One aromatic residue stands out at this site: a phenylalanine on a loop, with histidines, arginines and acids around it. It belongs to a cupin 2 conserved barrel domain protein from Mycolicibacterium, and the binder is a 92-residue minibinder. All structures here, and all reported gains, losses and neutral effects, are computational estimates, not measurements.

Target sequence: MEIINLPRSSLDGDGFGSRGIAMCSISGLDADLEARVHIAWCESHGVLGCHRAGRHQLFAIISGSGWVAGADGVRVPVSVGQAALWSPGEMHESGSENGMTVLIVASDRPFH

Starting binder, the first parent: SRRIRRLRRRLRRLRRQLQRAESREERRRLRRQIRDVARQILEEKGMELPESDLSIIADSGMLEQFFDEVSQAKDPAAVRRRAKNYILLGKI

The two are predicted to dock like this:
Amino acid sequence: MEIINLPRSSLDGDGFGSRGIAMCSISGLDADLEARVHIAWCESHGVLGCHRAGRHQLFAIISGSGWVAGADGVRVPVSVGQAALWSPGEMHESGSENGMTVLIVASDRPFH
Amino acid sequence: SRRIRRLRRRLRRLRRQLQRAESREERRRLRRQIRDVARQILEEKGMELPESDLSIIADSGMLEQFFDEVSQAKDPAAVRRRAKNYILLGKI
């Protein structure tokens, strides 16, 4: 058994309006992986800036609460135990007033 | 610019094929081809990226927007600055 610290990288200044977001790429970034797995930490008033998904994306709220938006841009409140599913190429955005922690899975295959 | 337009058409076709791919081996092969085409477009603009960064950009949902910006860029430094933005976000 080995204990590690999860490295965090800020998304601030990404050119897409992200603010108060840190991320860890848990799975690594090998392009041949069938899925990529990340943790995102969203601060109070944080925003993950609007962009198109590359793969099928599951965006699961692990702690806290926030909002998510898909192709129609309509913000939907989400809380712990819920997830957003976004399709490849879908414009999507998310954020939180009081903070949230999110598990992100970008998959070659659709969820469900 | 003609070469870049041809390469971008090929890139769009490969991306459509990738979306339809049903096996890991086919997706792996298509991703290699997409990276090769993306590299050639950047080389036409006098730029190269590390393979890991190229993989992130090539897999991004923002790929078309990135190459729109590359086509409008005046020099390699502008292209490098734009690539950093897409590498940061293109992980998701």

The phenylalanine is the target's F16. In the starting model, the binder's M62, Y86 and L89 all contact it. Arginines on binder helix 2 face the target's acids D32, E34 and D108, while D59 on helix 3 forms salt bridges with the target's R36 and R55. At the binder's C-terminal end, K91 and I92 lie against the target's strands. Each variant below is compared with the current parent, and its heading is a good place to pause and guess.

## Variant 1: M62D + K91M

With a loop substitution, M62D, and one near the end of helix 5, K91M, the modelled interaction gets stronger, so this variant becomes the parent. M62 contacts the target's F16, H51 and R52. D62 keeps only R52, but its side chain hydrogen-bonds to that residue's backbone. K91 touches L29, whereas M91 reaches M23, L29 and H38. A likely reason is that an acid suits the surroundings of R52 and an uncharged side chain suits M23 and L29, though the two effects aren't separated.

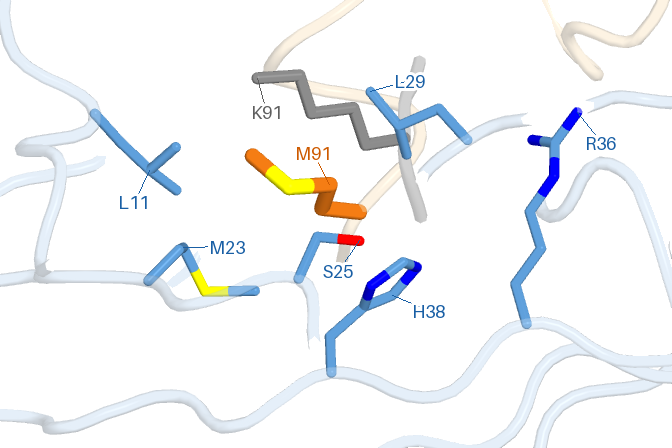
K91M on the binder, old side chain gray and new one orange, with target residues including M23, L29 and H38 in blue. Dashes in these pictures mark polar contacts in a single prediction; the description keeps to bonds found in a majority of the models.

## Variant 2: S55A + I92T

S55A on helix 3 and I92T at the C-terminus are predicted to be tolerated together: the effect is close to neutral, and the parent stays. A55 makes firmer contact with the target's A31 than S55 does. T92 keeps M23 and L48 but loses the side-chain contacts I92 has with L11 and H51. Its backbone still hydrogen-bonds to Q57, with H51 replacing H92 as the other partner. Small gains and losses may simply offset each other here.

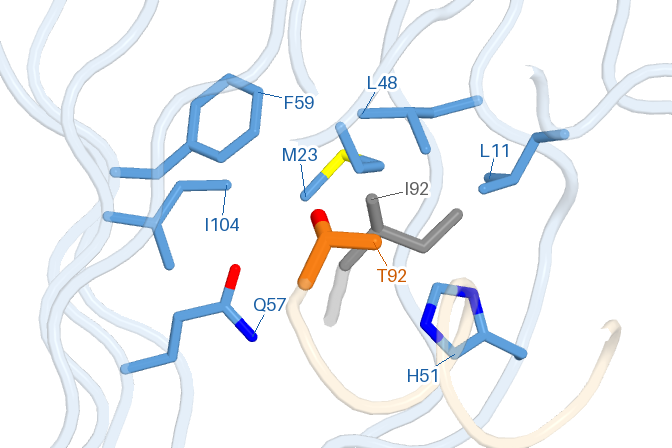
I92T on the binder, with target residues including M23, L48, H51 and Q57.

## Variant 3: R31K + I56Q + L88M + L89E

This set, one substitution on helix 2, one on helix 3 and two on helix 5, is a much poorer predicted binder, and the parent is kept. K31 retains the salt bridge with the target's D108, and Q56 still touches L29. M88 keeps L11 and adds D14. E89 stays beside F16 and H51, but the backbone hydrogen bond from position 89 to H51 disappears. Placing a charge against aromatic F16 is a plausible cost, although four changes share the result.

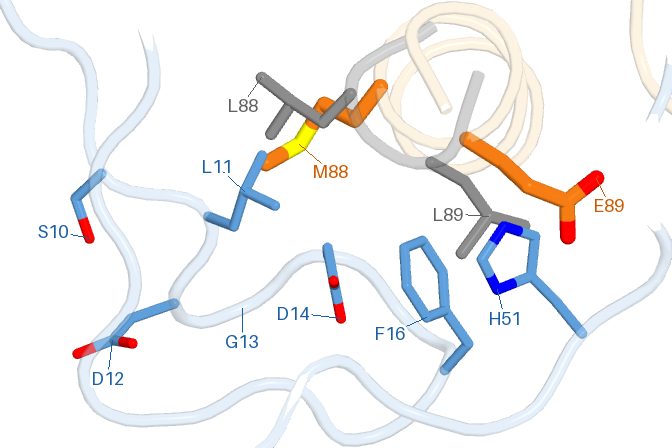
L88M and L89E on the binder, with target residues including L11, D14, F16 and H51.

## Variant 4: R31N + I56L + N85D + G90L

Together, these four substitutions on helices 2, 3 and 5 are predicted to be strongly damaging, so the parent stands. The model doesn't place this variant reliably on the target, which leaves no new contacts to interpret. In the parent, R31 forms a salt bridge with the target's D108, I56 touches L29, N85 touches D14, and G90 has no steady contact. Asparagine can't replace arginine's positive charge opposite D108, which may contribute, but the share of each change is unknown.

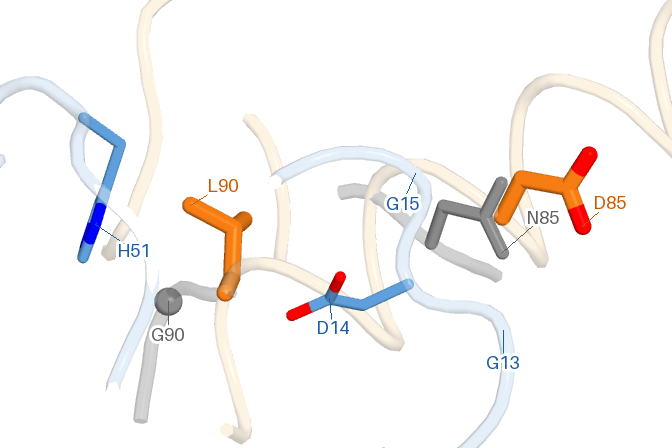
N85D and G90L laid onto the earlier design's pose, with the target's G13, D14, G15 and H51.

## Variant 5: M47L + I92T

M47L, in a loop away from the target, joins I92T, and the modelled interaction gets weaker. The parent remains. Neither M47 nor L47 has a steady target contact. T92 touches the target's M23, L48 and I104 but gives up L11 and H51, and its backbone keeps a hydrogen bond to H51 only. M91 and I56 also lose their contacts with L29. Fewer nonpolar contacts could explain the drop, yet the role of M47L stays open.

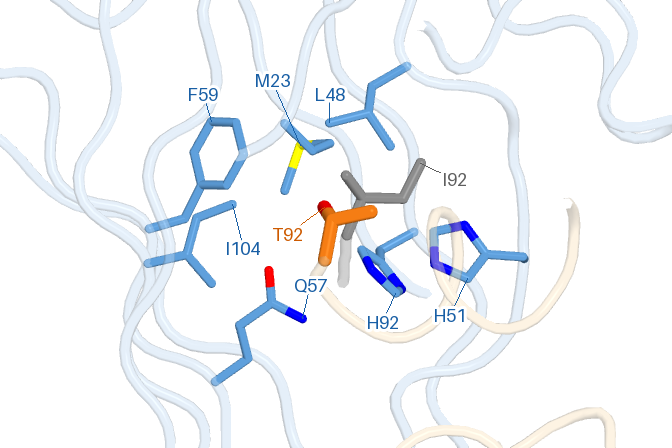
I92T on the binder, with target residues including M23, L48, H51 and I104.

## Variant 6: R24S + D62E + R82A + I92T

Four substitutions, spread over helix 2, the loop at 62, helix 5 and the C-terminus, make a poorer predicted binder, and the parent is retained. S24 replaces a salt bridge to the target's E34 with hydrogen bonds to E34 and R109. E62 keeps the hydrogen bond to the backbone of R52 and adds contacts with F16 and H51. A82 loses the slight contacts R82 had around D14. Losing positive charge near the target's acids probably hurts, but no single change can be blamed.

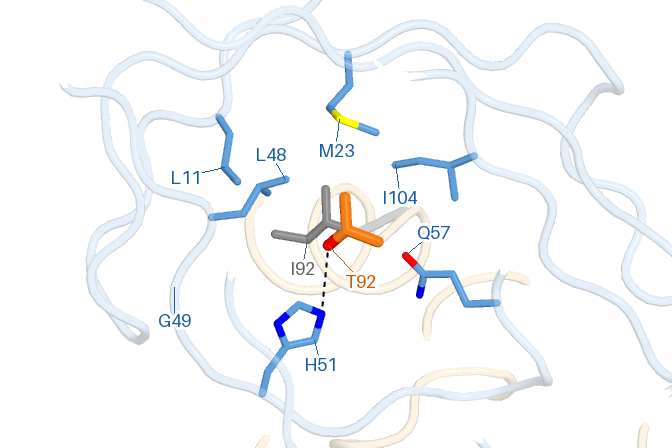
I92T on the binder, with target residues including M23, L48, H51 and Q57.

## Variant 7: R31I + I87T

R31I on helix 2 and I87T on helix 5 have a large negative predicted effect, and the parent is unchanged. R31 bridges to the target's D108 and rests against A31, while I31 has only a faint contact with A31. I87 grazes L29, and T87 has no steady contact. The plainest inference is that isoleucine, being uncharged, can't pair with D108. I87T may add to the loss.

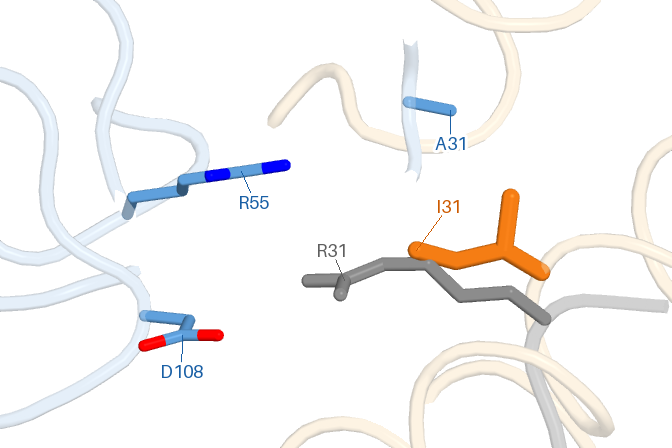
R31I on the binder, with the target's A31, R55 and D108.

## Variant 8: D59N + D62E + Y86H + L89W

These substitutions on helix 3, the loop and helix 5 are predicted to be severely damaging, and the parent holds. N59 still touches the target's R55, but both salt bridges, to R36 and R55, are gone. H86 loses Y86's contact with F16. W89 stays near F16 and gains D14 and G15, including hydrogen bonds to D14, but leaves H51. Neutral asparagine can't pair with two arginines as aspartate does, a likely part of the loss in this four-way change.

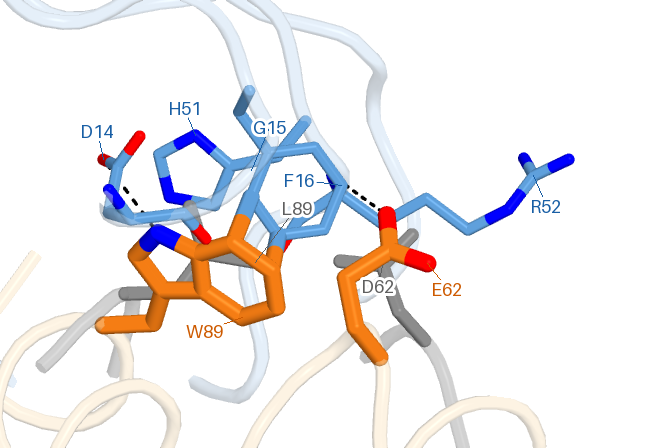
D62E and L89W on the binder, with target residues including D14, F16, H51 and R52.

## Variant 9: E43R + I92T

E43R on helix 2, paired with I92T, gives a much weaker modelled interaction, and the parent stays in place. Position 43 has no steady target contact before or after. T92, meanwhile, keeps the backbone hydrogen bonds to the target's Q57 and H92 and adds a side-chain one to H51. The interface therefore doesn't account for so large a drop. Reversing a charge may disturb the binder itself, but that is only a possibility.

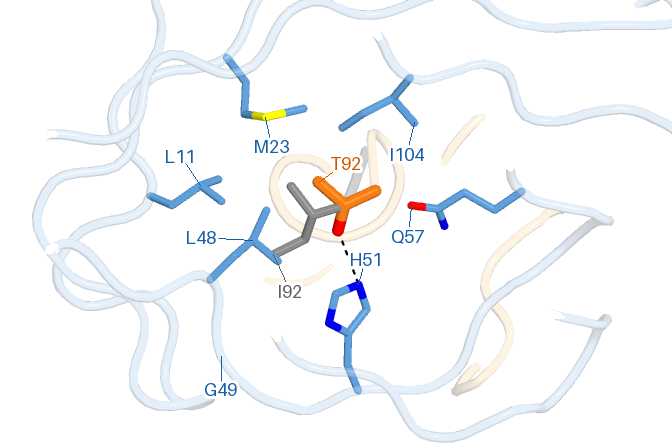
I92T on the binder, with target residues including M23, L48, H51 and Q57.

## Variant 10: I41A + I92T

I41A, also on helix 2, is combined with I92T, and the pair is predicted to be highly damaging. The parent carries on. Position 41 doesn't steadily touch the target in either form. T92 again has hydrogen bonds to the target's H51, Q57 and H92, while the backbone hydrogen bond from L89 to H51 is lost. Alanine is much smaller than isoleucine, so support within the binder may suffer, though the target contacts can't show this.

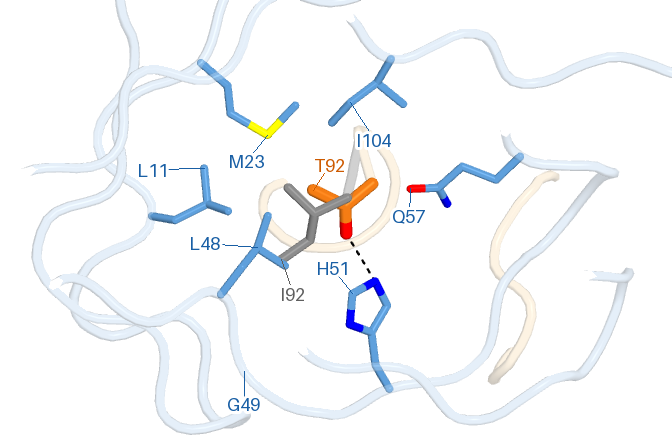
I92T on the binder, with target residues including M23, L48, H51 and Q57.

## Variant 11: L88I + M91K

L88I and M91K, both on helix 5, weaken the modelled interaction, and the parent is kept. I88 holds on to the target's L11 and also meets D14. K91, the residue found in the starting design, touches L29 but not M23 or H38. The backbone hydrogen bond from L89 to H51 goes too. A charged lysine probably suits nonpolar M23 less well than methionine does, but L88I may also matter.

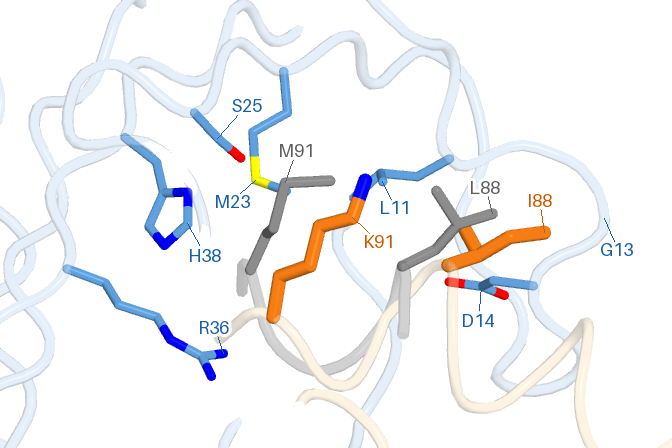
L88I and M91K on the binder, with target residues including L11, D14, M23 and H38.

## Variant 12: D62Q + M91V

With D62Q in the loop and M91V on helix 5, the result is a far poorer predicted binder, and the parent remains. Q62 keeps the hydrogen bond to the backbone of the target's R52 but loses the closer side-chain contact. V91 touches H38 only, without M23 or L29. Valine is shorter than methionine, which fits the lost reach, and glutamine lacks aspartate's charge. The two contributions can't be divided.

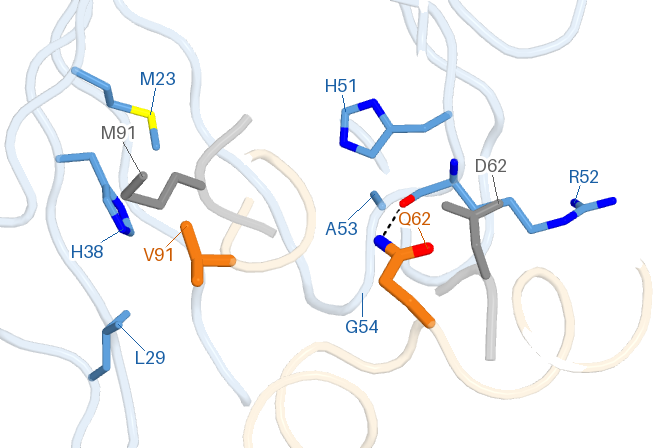
D62Q and M91V on the binder, with target residues including M23, L29, H38 and R52.

## Variant 13: Q65K + Y86W

Q65K on helix 4 and Y86W on helix 5 have a negative predicted effect, so the parent doesn't change. Both new side chains still contact the target's F16, as the old ones do. S55 even gains hydrogen bonds to R36 and to the backbone of L29, while I92 loses L11. These contacts don't explain the decline. Tryptophan's greater bulk may fit less comfortably beside F16, but that is a tentative reading.

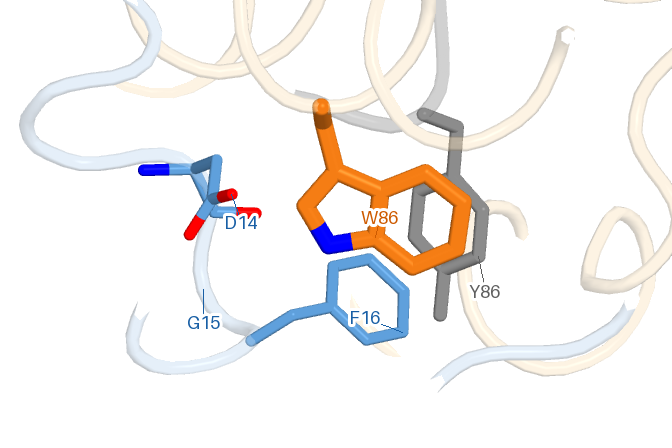
Y86W on the binder, with the target's D14, G15 and F16.

## Variant 14: D53S + S55A + I56L + I92T

Three substitutions on helix 3 join I92T, and the set is predicted to be advantageous: this variant is the new parent. S53, like D53, makes no steady target contact. A55 settles against the target's A31, while L56 gives up L29 for slight contact with R36 and H38. T92 touches M23, L48 and H51, its side chain hydrogen-bonds to Q57, and its backbone to H51, Q57 and H92. Threonine's mix of polar and nonpolar character may suit this spot, but the gain belongs to the whole set.

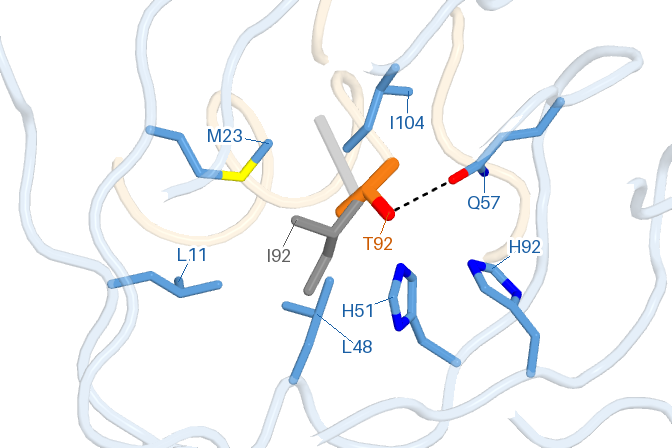
I92T on the binder, with target residues including M23, L48, H51, Q57 and H92.

## Variant 15: R31K + R35L + G61S + M91G

Measured against the new parent, these changes on helix 2, the loop and helix 5 make the modelled interaction much weaker, and they aren't carried forward. K31 keeps the salt bridge with the target's D108. L35 loses R35's salt bridge with D32 and hydrogen bond to the backbone of A31. S61 gains a hydrogen bond to the backbone of R52, but G91 drops M23, S25 and H38. The loss of charge at 35 and of a side chain at 91 probably both count.

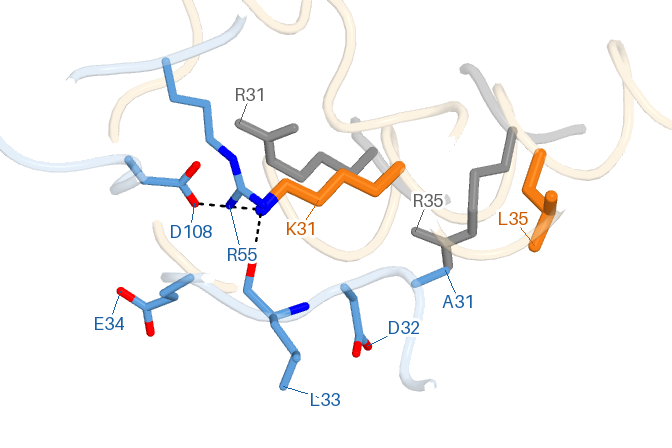
R31K and R35L on the binder, with target residues including A31, D32, R55 and D108.

## Variant 16: R28G + M91Q

R28G on helix 2 and M91Q on helix 5 give a poorer predicted binder, leaving the parent as it was. G28 has only a trace of R28's contact with the target's D32. Q91 gains a hydrogen bond to H38 but leaves M23 and S25. R35 also loses its salt bridge with D32 and its hydrogen bond to the backbone of A31. Less positive charge facing D32 is a reasonable explanation, with M91Q as a possible second cause.

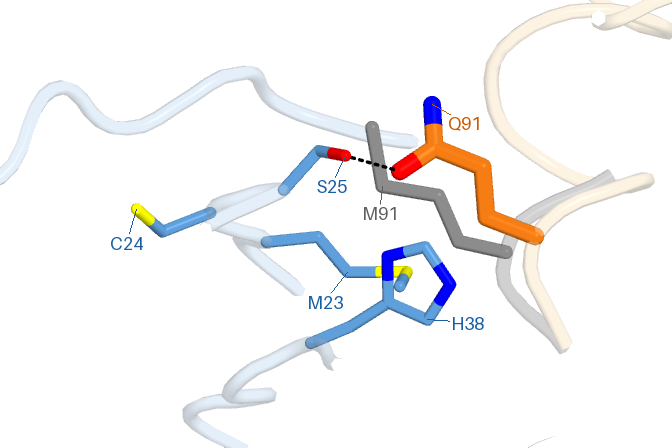
M91Q on the binder, with the target's M23, C24, S25 and H38.

## Variant 17: R28M + R35M + D62G + T92I

This combination, two substitutions on helix 2, one in the loop and one at the C-terminus, is predicted to be strongly damaging, and the parent is retained. The model gives no dependable placement, so new contacts can't be read. In the parent, R28 and R35 both meet the target's D32, D62 hydrogen-bonds to the backbone of R52, and T92 hydrogen-bonds to Q57. Removing two positive charges near D32 may be costly, but the other changes are equally entangled.

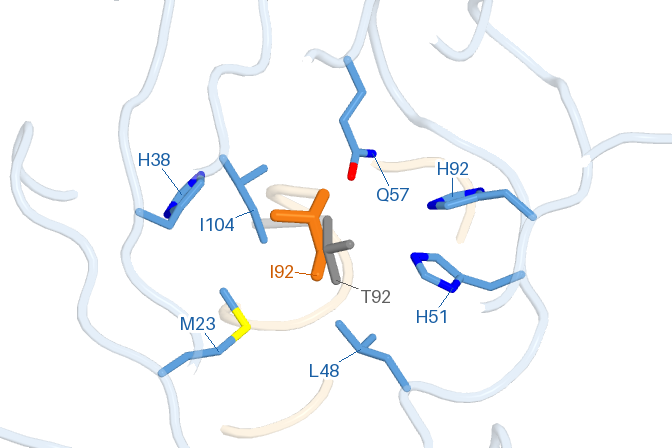
T92I on the binder, with target residues including M23, L48, H51, Q57 and H92.

## Variant 18: D59Y + T92Q

D59Y on helix 3 and T92Q at the C-terminus have a large negative predicted effect, and the parent stays. Y59 still touches the target's R55 but has no salt bridge with R55 or R36. Q92 gains I104 and a side-chain hydrogen bond to H51, yet loses M23 and the backbone hydrogen bond to H92. Tyrosine's lack of negative charge beside two arginines is the simplest inference, though T92Q may contribute.

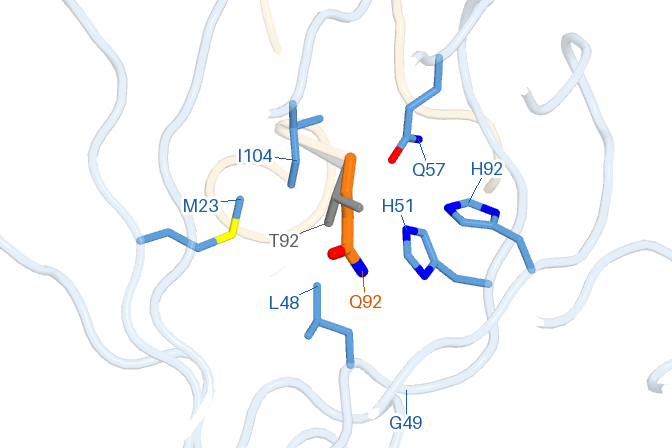
T92Q on the binder, with target residues including M23, L48, H51, H92 and I104.

## Variant 19: R35G + E51K + D59Q + R82Y

These four substitutions, on helices 2, 3 and 5, make a far poorer predicted binder, so the parent stands. G35, K51 and Y82 have no steady target contact, whereas R35 meets D32 and A31, E51 touches A31, and R82 hydrogen-bonds to the backbone of D14. Q59 hydrogen-bonds to R55 and to the backbone of A31 but forms no salt bridge. The binder also shifts on the target. Losing charged partners at 35 and 59 probably weakens its hold, though the shares are unknown.

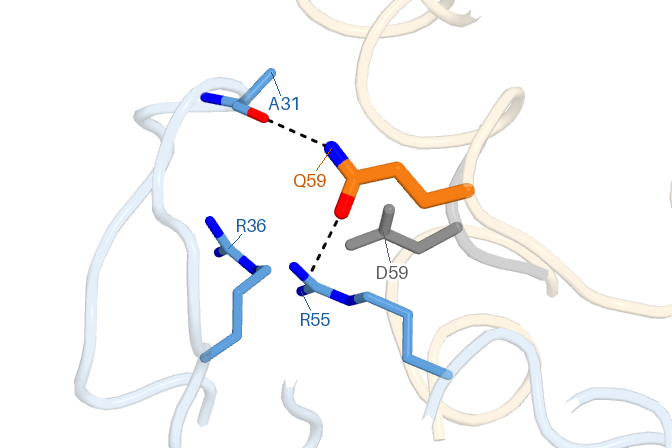
D59Q on the binder, with the target's A31, R36 and R55.

## What this target wants from a binder

The best design is variant 14. It carries M62D, K91M, D53S, S55A, I56L and I92T, and is a far better predicted binder than the starting design.

Final binder: SRRIRRLRRRLRRLRRQLQRAESREERRRLRRQIRDVARQILEEKGMELPESSLALIADSGDLEQFFDEVSQAKDPAAVRRRAKNYILLGMT

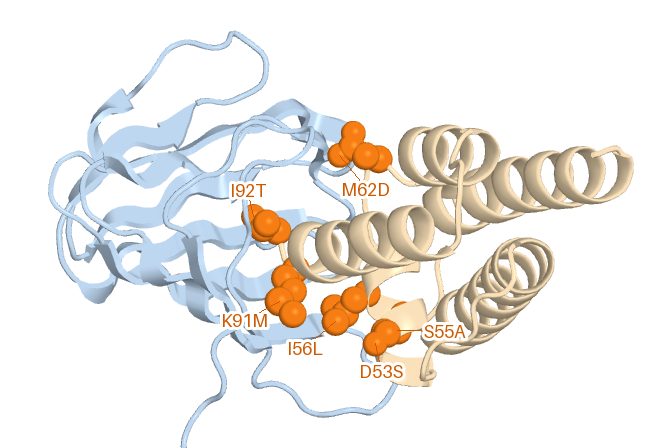
The whole final complex, target pale blue and binder pale orange, with side chains that differ from the start as orange spheres.

The predictions favor a positively charged helix 2 facing the target's D32, E34 and D108. Every variant that replaces R24, R28, R31 or R35 scores as poorer, always alongside other changes. Even lysine at 31, which keeps the salt bridge with D108, appears only in much weaker combinations.

Position 59 calls for an acid opposite R36 and R55: asparagine, tyrosine and glutamine all occur in far weaker variants. Aspartate also looks best at 62, beside R52, although glutamate, glutamine and glycine were never tested there alone.

Around F16, the favored residues are tyrosine at 86 and leucine at 89. A charge or a bulkier ring at 89 is best avoided. Leucine at 88, near S9 and L11, is also worth keeping. At 91, methionine reaches M23 and H38, and lysine, valine, glycine and glutamine all come with losses.

Threonine at 92 depends on its company: it is neutral in one set, harmful in several and part of the best one. Alanine at 55 fits against A31, but its own effect is unproven. Finally, residues that never touch the target still deserve care, since variants changing 41, 43 or 47 are all predicted to bind less well.